Exploring an antibody interface with the YdaS antitoxin

The target is YdaS, the antitoxin of the YdaST toxin-antitoxin system of Gammaproteobacteria, and the binder is an antibody Fv. Every structure and binding effect here is computed, with nothing measured.

Target sequence: MNIYQQLVKHFNSQLATAAALNVDQSTVSGWVRGKHGMSAITAIKAERLTGGAFKATQLCSELSELASAEMNFTQKQAK

Starting design: VH: QVQLKESGPGLVAPSQSLSITCTVSGFSFTNTVDNWVRQPPGKGLEWLGMIRSDGDTRYNSALKSRLSISKDNSKSQVFLKMNSLHTDDTARYYCARMQRAGMLYWGQGTTLTVSS VL: DIQMTQSPASLSASVGETVTITCRASGNIENFLAWYQQKQGKSPQLLVYYASNLEDGVPSRFSGSGSGTQYSLKINSLQPEDFGSYYCQHDYDYGSTFGGGTKLEIK

The predicted pose of the binder on its target:
């Protein structure tokens, strides 16, 4: 079960997830099916609306890649 | 669906330590936030702290020097430890699982009495 | 730390009346506020999350409102089963604080 299927289960349905995140149900379906990724803004909202159960870096690959890049940069600077 | 049950010692002397276990059963989530909340007799709710599924913790700042929250995912258990008990720690202790930005699932609570 | 001031501390009302309970936060909590009902001897139950969203199974006579630092729980057409204690709770900063509670008694 991918992370978006878990998120949908957390809200009980694709419709409920869409309502909570203020997106169309087709957008949620697209996440679940791998048609497109979740935006950073929506991922941050989802993290907050789940009380932190889902991290934005789990939901948005762009945020995950940015967090990894910042960690590598910080380790380089700390030498 | 999701059910939580607290178990603890019931009666403890002052200055000793408390350990309470929350056992989670029913529908399983992989991404969770579990909270500890207490309520002294006749008083309101007091948040103690929380633990995320990845082990990250947060504590009530007034109590954090005495609190430790941990978990065992293999047993579906969450633990509260509180050191240096006072009679003021007498309360009903709850575990609660957060859902949609709120604590949707609560255990029935377990009573701790701190008395000499 | 964000402090929650809940009022009134106690409230008496008759069946059929409308009551309002308020919570004020010491700083902006951006709607990350929940309301709970607790009946005597029972565990708390979630009524409202994210300031205004009713949890499934909560009667529509309950409503939450507010933004920023001021939030309210309204109960229309009060029923005998509504008496008990009510608490607000924020989780804005991944720490949490409950309001002091409101004891609602039926006349």
């Amino acid at each position: 079960m991918n992370i978006y299927q878990q998120l949908v289960k957390h809200f009980n349905s694709q419709l409920a997830t869409a309502a909570a995140l203020n997106v169309d149900q087709s957008t949620v379906s697209g996440w679940v099916r791998g048609k497109h990724g979740m935006s950073a803004i929506t991922a941050i909202k989802a993290e907050r609306l789940t009380g932190g159960a889902f991290k934005a870096t789990q939901l948005c690959s762009e945020l995950s890649e940015l967090a990894s890049a910042e960690m590598n940069f910080t380790q380089k600077q700390a030498k | 669906q999701v059910q939580l049950k607290e178990s603890g010692p019931g009666l403890v002397a002052p200055s000793q330590s408390l350990s309470i276990t929350c056992t989670v059963s029913g529908f399983s989530f992989t991404n969770t936030v579990d909270n500890w909340v207490r309520q002294p007799p006749g008083k309101g709710l007091e948040w103690l702290g929380m633990i995320r599924s990845d082990g990250d913790t947060r504590y009530n700042s007034a109590l954090k020097s005495r609190l430790s929250i941990s978990k065992d995912n293999s047993k579906s258990q969450v633990f509260l430890k509180m050191n240096s008990l006072h009679t003021d720690d007498t309360a009903r202790y709850y575990c609660a699982r957060m859902q949609r930005a709120g604590m949707l699932y609560w255990g029935q609570g377990t009573t701790l009495t701190v008395s000499s | 730390d964000i402090q929650m001031t809940q009022s009134p501390a106690s409230l008496s009302a008759s069946v059929g009346e409308t009551v309002t309970i308020t919570c004020r936060a010491s700083g902006n909590i951006e709607n990350f506020l929940a309301w709970y009902q607790q009946k005597q001897g029972k565990s708390p139950q979630l009524l409202v999350y994210y300031a205004s969203n009713l949890e499934d199974g909560v009667p529509s006579r309950f409503s939450g409102s507010g933004s920023g630092t001021q939030y309210s729980l309204k109960i229309n057409s009060l029923q005998p089963e509504d008496f008990g204690s009510y608490y607000c709770q924020h989780d804005y900063d991944y720490g949490s604080t409950f309001g002091g509670g409101t004891k609602l008694e039926i006349k």

Numbering runs sequentially along each chain, not by an antibody scheme. Binder residues carry VH or VL; all others belong to the target.

At the start, CDR-H1 lies along a target helix, with VH F27 and VH F29 against K9 and VH T30 hydrogen-bonded to Q6. VH N31 reaches A53, F54 and Q58. CDR-H2 faces the G51–K55 loop, where VH D54 forms a salt bridge with K55. CDR-H3 spans H10, F11, L49 and G51, while VL aromatics rest against R48 and L49.

Round 1. What does VL D91H, in CDR-L3, do to the starting design? Result: It is predicted to bind more tightly, and the mutation is kept. The aspartate only brushes G51; the histidine brushes R48 too. VH R52 settles against G52, while VH R100 loses a hydrogen bond to the H10 backbone. These small shifts do not clearly explain the gain.

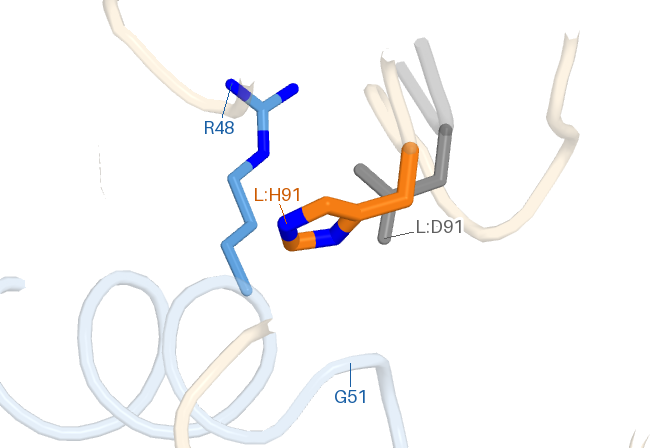
VL D91H near R48 and G51, with the old side chain gray, the new one orange and target residues blue. Throughout, dashed lines are the polar contacts of just the one model drawn; the description keeps to bonds found in a majority of the models.

Round 2. How does the best design so far respond to VH R52K, VH D54Y, VH R100L and VL E30D? Result: The set is predicted to be severely damaging. No reliable pose emerges. The original residues bond to the G52 backbone, pair with K55, touch F11 and pair with R48, respectively. Tyrosine cannot replace a salt bridge, but no single cause is isolated.

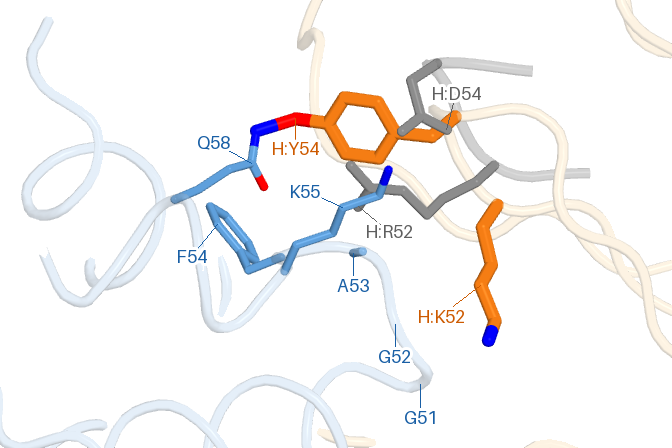
VH R52K and VH D54Y beside the G51–K55 loop and Q58.

Round 3. What about VH R52K, VH D54E, VH A101G and VL D56S? Result: This variant is predicted to bind more weakly. VH E54 retains the K55 salt bridge, but VH K52 lacks arginine's hydrogen bond to G52. VH G101 keeps the backbone bond to L49 without alanine's methyl packing, and VH N31 loses its bond to Q58. Several small losses may add up.

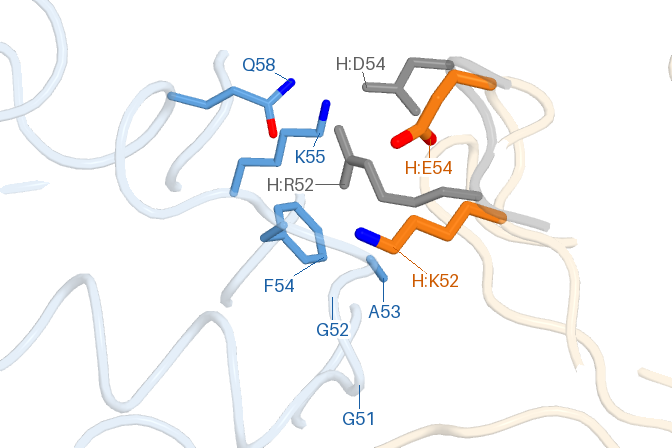
VH R52K and VH D54E with the G51–K55 loop and Q58.

Round 4. Does VH T30S, in CDR-H1, make a difference? Result: It is predicted to be tolerated, with essentially no change, and is not adopted. The hydrogen bond to Q6 fades to a glancing touch, while VH R100 gains one to N12. The Q6 bond appears dispensable, or its loss is offset.

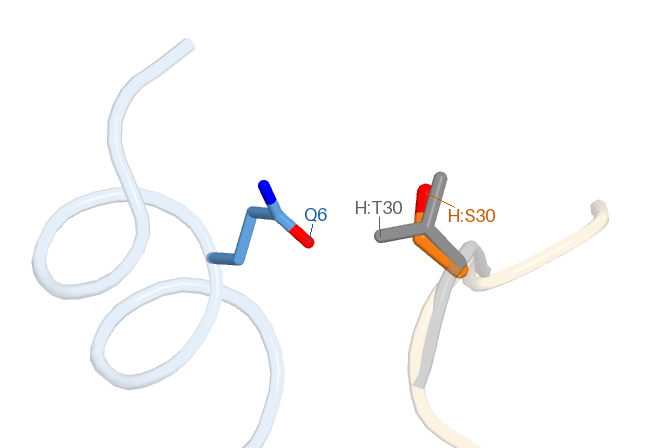
VH T30S next to Q6.

Round 5. What if VH T30S comes with VL E30V, in CDR-L1? Result: Weaker binding is predicted. Serine again only grazes Q6, and valine gives up the glutamate's salt bridge with R48. Since VH T30S alone is neutral, the missing charge pair is the likely cause.

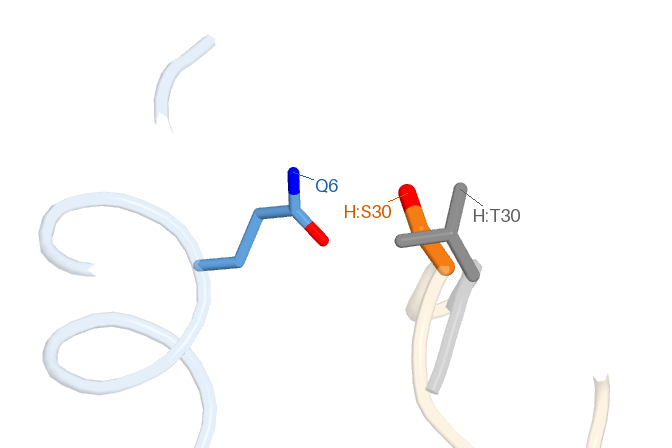
VH T30S beside Q6.

Round 6. How do VH F27E, VH T32F, VH R52E and VL H91S fare together? Result: The design is predicted to bind far more weakly. Its placement becomes uncertain. The mutations remove a ring from K9, add bulk near A53, reverse the charge of the residue bonded to G52 and discard round 1's histidine. Any of these could contribute.

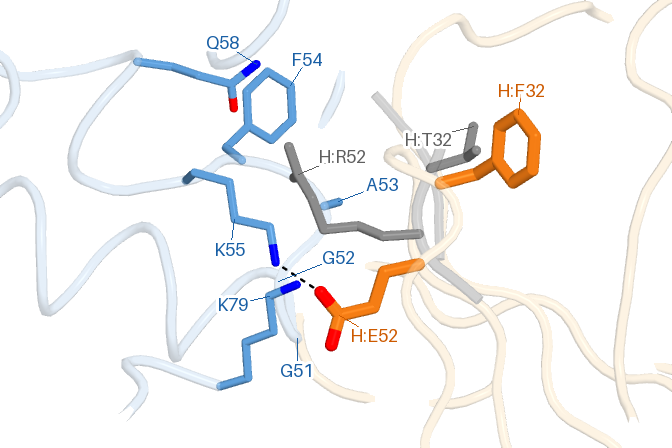
VH R52E and VH T32F with the G51–K55 loop, Q58 and K79.

Round 7. What follows from VH T30L and VH N31F, in CDR-H1? Result: The pair is predicted to be advantageous, and both are carried forward. Leucine lies against Q6 and bonds to it through its own backbone. Phenylalanine trades asparagine's hydrogen bonds to Q6 and Q58 for packing across I3, Q6, F54 and Q58. This partly nonpolar patch seems to reward burial over polar pairing, though the two mutations share the credit.

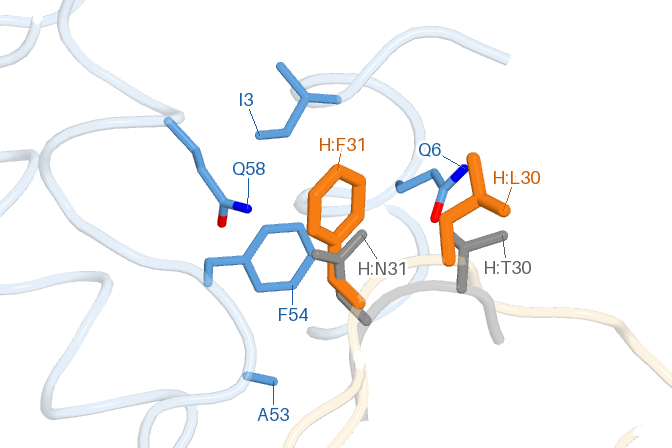
VH N31F and VH T30L among I3, Q6, A53, F54 and Q58.

Round 8. What happens with VH R100I, in CDR-H3? Result: It is predicted to be damaging. Isoleucine keeps its backbone bond to H10 and its contact with F11, but no longer packs against H10. Farther off, VH R52 and VH D56 lose contacts with K55, including a salt bridge. The shorter, branched side chain may shift how the antibody sits.

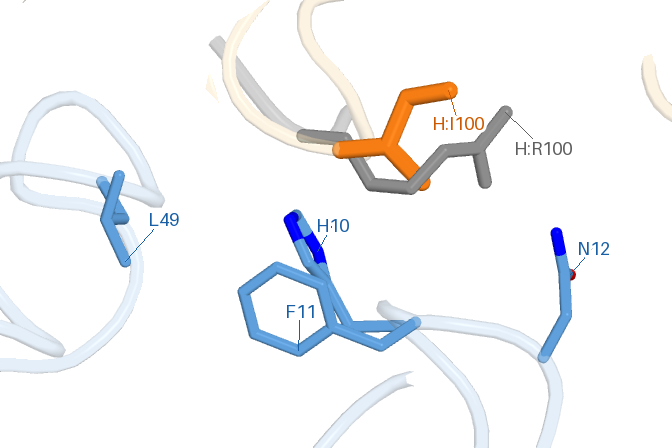
VH R100I near H10, F11, N12 and L49.

Round 9. How does VH D56K in CDR-H2 combine with VH A101L in CDR-H3? Result: Much weaker binding is predicted. The model finds no dependable arrangement. Lysine replaces a salt-bridge partner of K55 with a like charge, and leucine may crowd the spot where alanine nestles against L49. Either could be responsible.

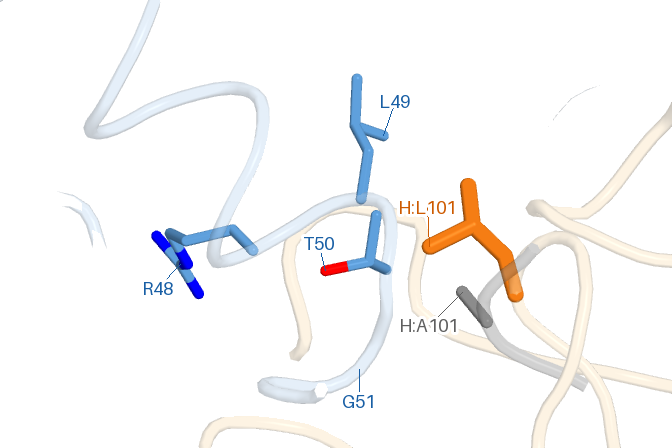
VH A101L, laid onto the earlier design's pose, with R48, L49, T50 and G51.

Round 10. What is the effect of VH F31I alone? Result: The mutation is predicted to be highly damaging. With the ring that spans I3, Q6, F54 and Q58 gone, no trustworthy pose remains. Isoleucine is also hydrophobic, so the ring's size and flat shape probably matter.

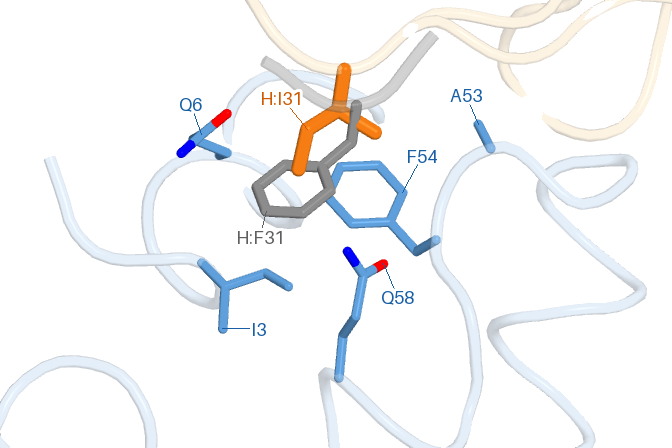
VH F31I with I3, Q6, A53, F54 and Q58.

Round 11. Where does VL D93P, in CDR-L3, lead? Result: The variant is predicted to bind more tightly and becomes the best design so far. Neither residue holds a steady target contact here. However, VL H91 now presses against G51 and bonds to its backbone, while VL Y94 releases E47, G51 and G52. Proline restricts the backbone and may help by reshaping the loop.

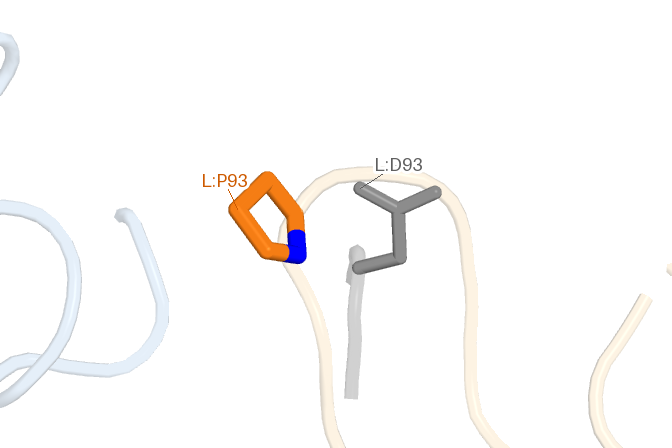
VL D93P, with no target residue close enough to be drawn.

Round 12. What comes of VH F29M and VH V33A, in CDR-H1? Result: Together they are predicted to be damaging. Methionine loses the ring's contact with K9, and alanine reaches only A53, where valine also covers G52. New contacts from VH R52 to E47 and VH D56 to K55 apparently do not make up for the lost packing.

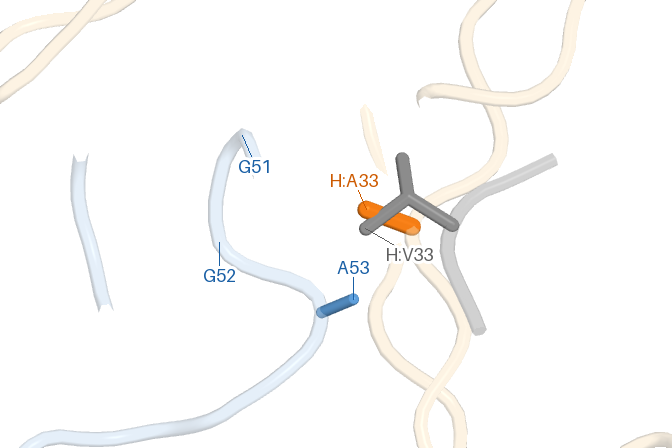
VH V33A beside G51, G52 and A53.

Round 13. What about VH S28W, VH F31N, VH Q99E and VL F32E? Result: This combination is predicted to bind much more weakly. No pose is well supported. It removes one ring from the F54 patch and another from R48 and L49, while adding bulk near K9 and an acid at H10. Losing VH F31 fits round 10, but the effects cannot be separated.

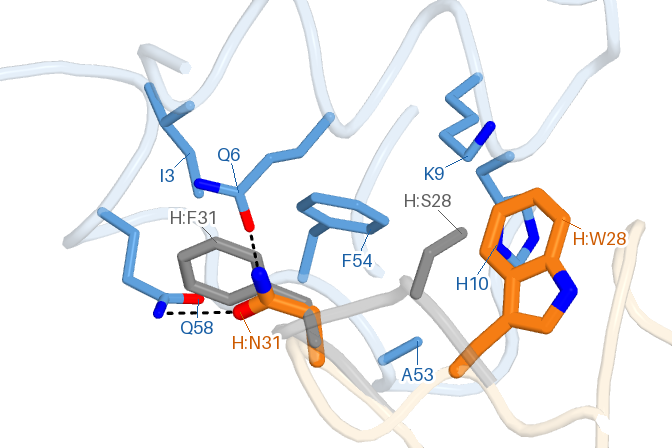
VH F31N and VH S28W with I3, Q6, K9, H10, A53, F54 and Q58.

Round 14. How do VH S28M and VH R100N turn out? Result: They are predicted to be strongly damaging. Methionine loses serine's faint touch on K9. Asparagine keeps its backbone bond to H10 and adds a bond to N12, but leaves F11, and VL H91 lets go of G51. Together with round 8, this suggests that arginine's reach is useful, although VH S28M may contribute.

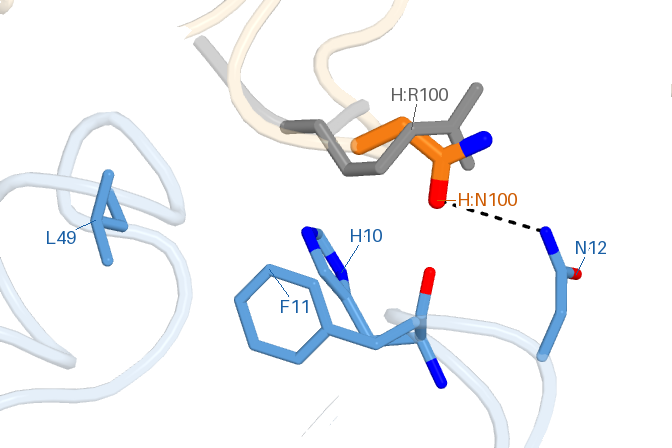
VH R100N near H10, F11, N12 and L49.

Round 15. What does VH Q99N do in CDR-H3? Result: The design is predicted to bind more weakly. Glutamine rests against H10 and bonds to its backbone, whereas asparagine hardly reaches it. One methylene shorter, the amide seems to fall short in this version of the loop.

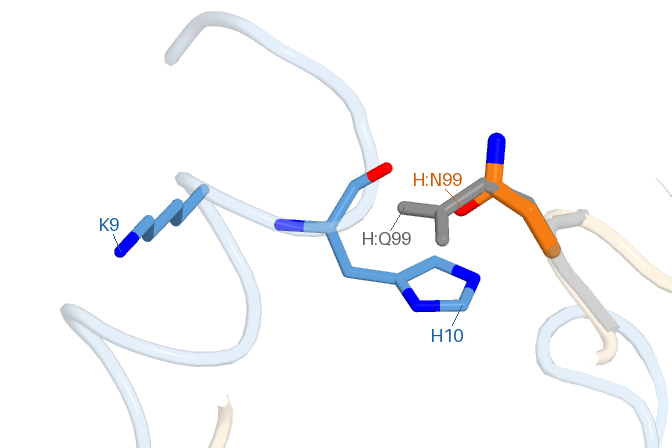
VH Q99N beside K9 and H10.

Round 16. What follows from VL F32N and VL Y92R? Result: The prediction is for weaker binding. Asparagine only skims R48, where phenylalanine covers both R48 and L49, and arginine loses tyrosine's light touch on R48. VL P93 gains contact with E47, but the lost aromatic surface and an added positive charge near R48 plausibly outweigh it.

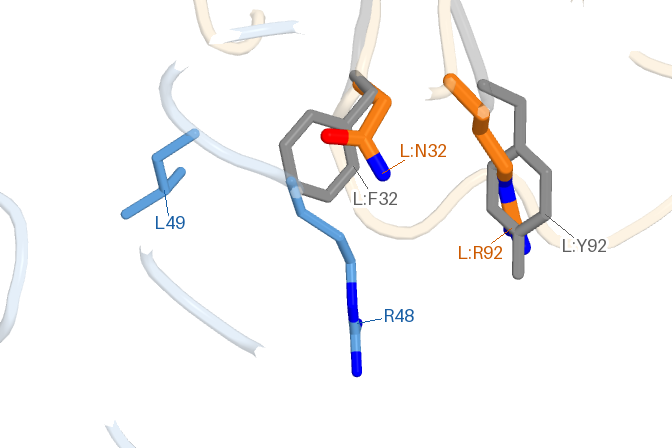
VL F32N and VL Y92R near R48 and L49.

Round 17. How do VH M98I, VH Q99N, VH G102A and VL E30D work together? Result: They are predicted to be advantageous, and all four are kept. VH N99 now makes the H10 contacts it misses in round 15. VH I98 grazes H10 as well as T50 and G51, while VH A102 has no steady contact; these neighbors may reposition the asparagine. VL D30 keeps the R48 salt bridge and adds packing, and VL P93 meets E47, G51 and G52. The gain belongs to the set.

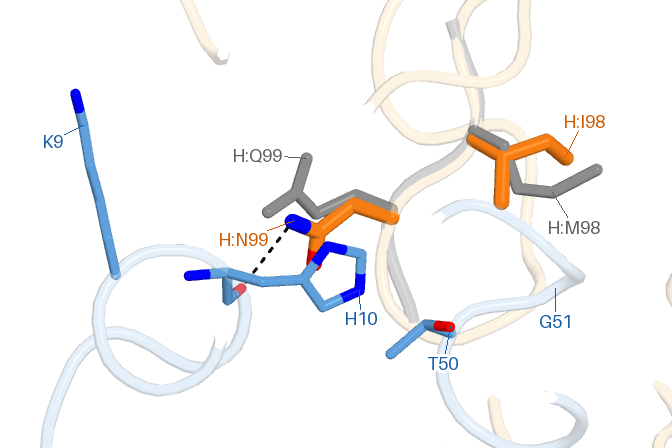
VH Q99N and VH M98I with K9, H10, T50 and G51.

Round 18. What happens when VH F31I accompanies VL D30N? Result: The variant is predicted to bind more weakly. Unlike in round 10, a pose survives: isoleucine touches I3, Q6, A53 and F54 but misses Q58. VH F27 slips off K9, and VH V33 off G52. The uncharged asparagine loses R48, echoing round 5. Both mutations may contribute.

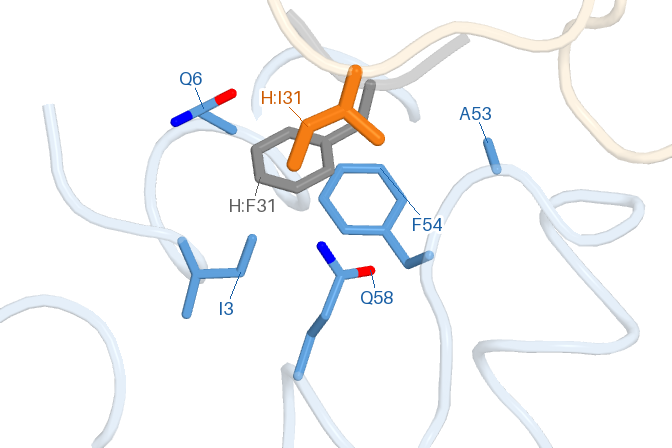
VH F31I among I3, Q6, A53, F54 and Q58.

The best design overall comes from round 17 and is predicted to bind far more tightly than the start, with a confidently modelled interface. It carries VH T30L, N31F, M98I, Q99N and G102A, plus VL E30D, D91H and D93P.

Final design: VH: QVQLKESGPGLVAPSQSLSITCTVSGFSFLFTVDNWVRQPPGKGLEWLGMIRSDGDTRYNSALKSRLSISKDNSKSQVFLKMNSLHTDDTARYYCARINRAAMLYWGQGTTLTVSS VL: DIQMTQSPASLSASVGETVTITCRASGNIDNFLAWYQQKQGKSPQLLVYYASNLEDGVPSRFSGSGSGTQYSLKINSLQPEDFGSYYCQHHYPYGSTFGGGTKLEIK

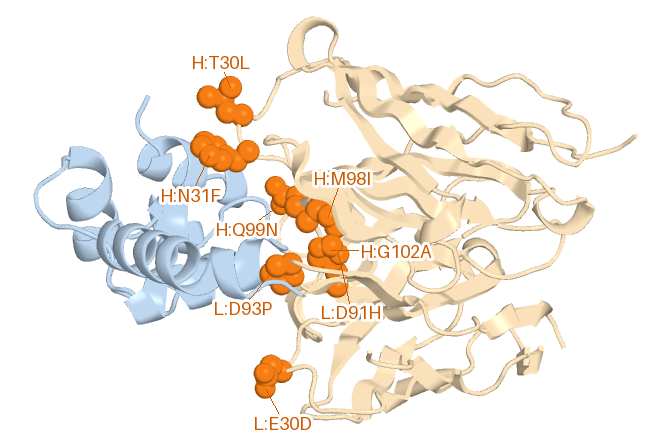
The final complex, with the target pale blue, the binder pale orange and side chains that differ from the start as orange spheres.

What does this target want? The predictions favor an aromatic ring at VH 31 over I3, Q6, F54 and Q58, with leucine beside it at VH 30. They also favor retaining VH F27 and VH F29 against K9, VH V33 against G52 and A53, and VL F32 and VL Y50 around L49, though none of these is tested alone.

The target's basic residues appear to suit acidic partners: VH D54 and VH D56 for K55, and VL D30 for R48. The loop backbone takes hydrogen bonds from VH R52 and VL H91, the latter apparently positioned by VL P93. In CDR-H3, the favored arrangement is an amide at VH 99 that can reach H10, arginine at VH 100 against F11, and alanine at VH 101 bonded to the L49 backbone.

The predictions argue against replacing the interface rings, shortening VH R100, neutralizing VL 30 or placing more positive charge opposite K55. They also caution against judging a mutation apart from its neighbors, since VH Q99N is unfavorable alone yet belongs to the best design.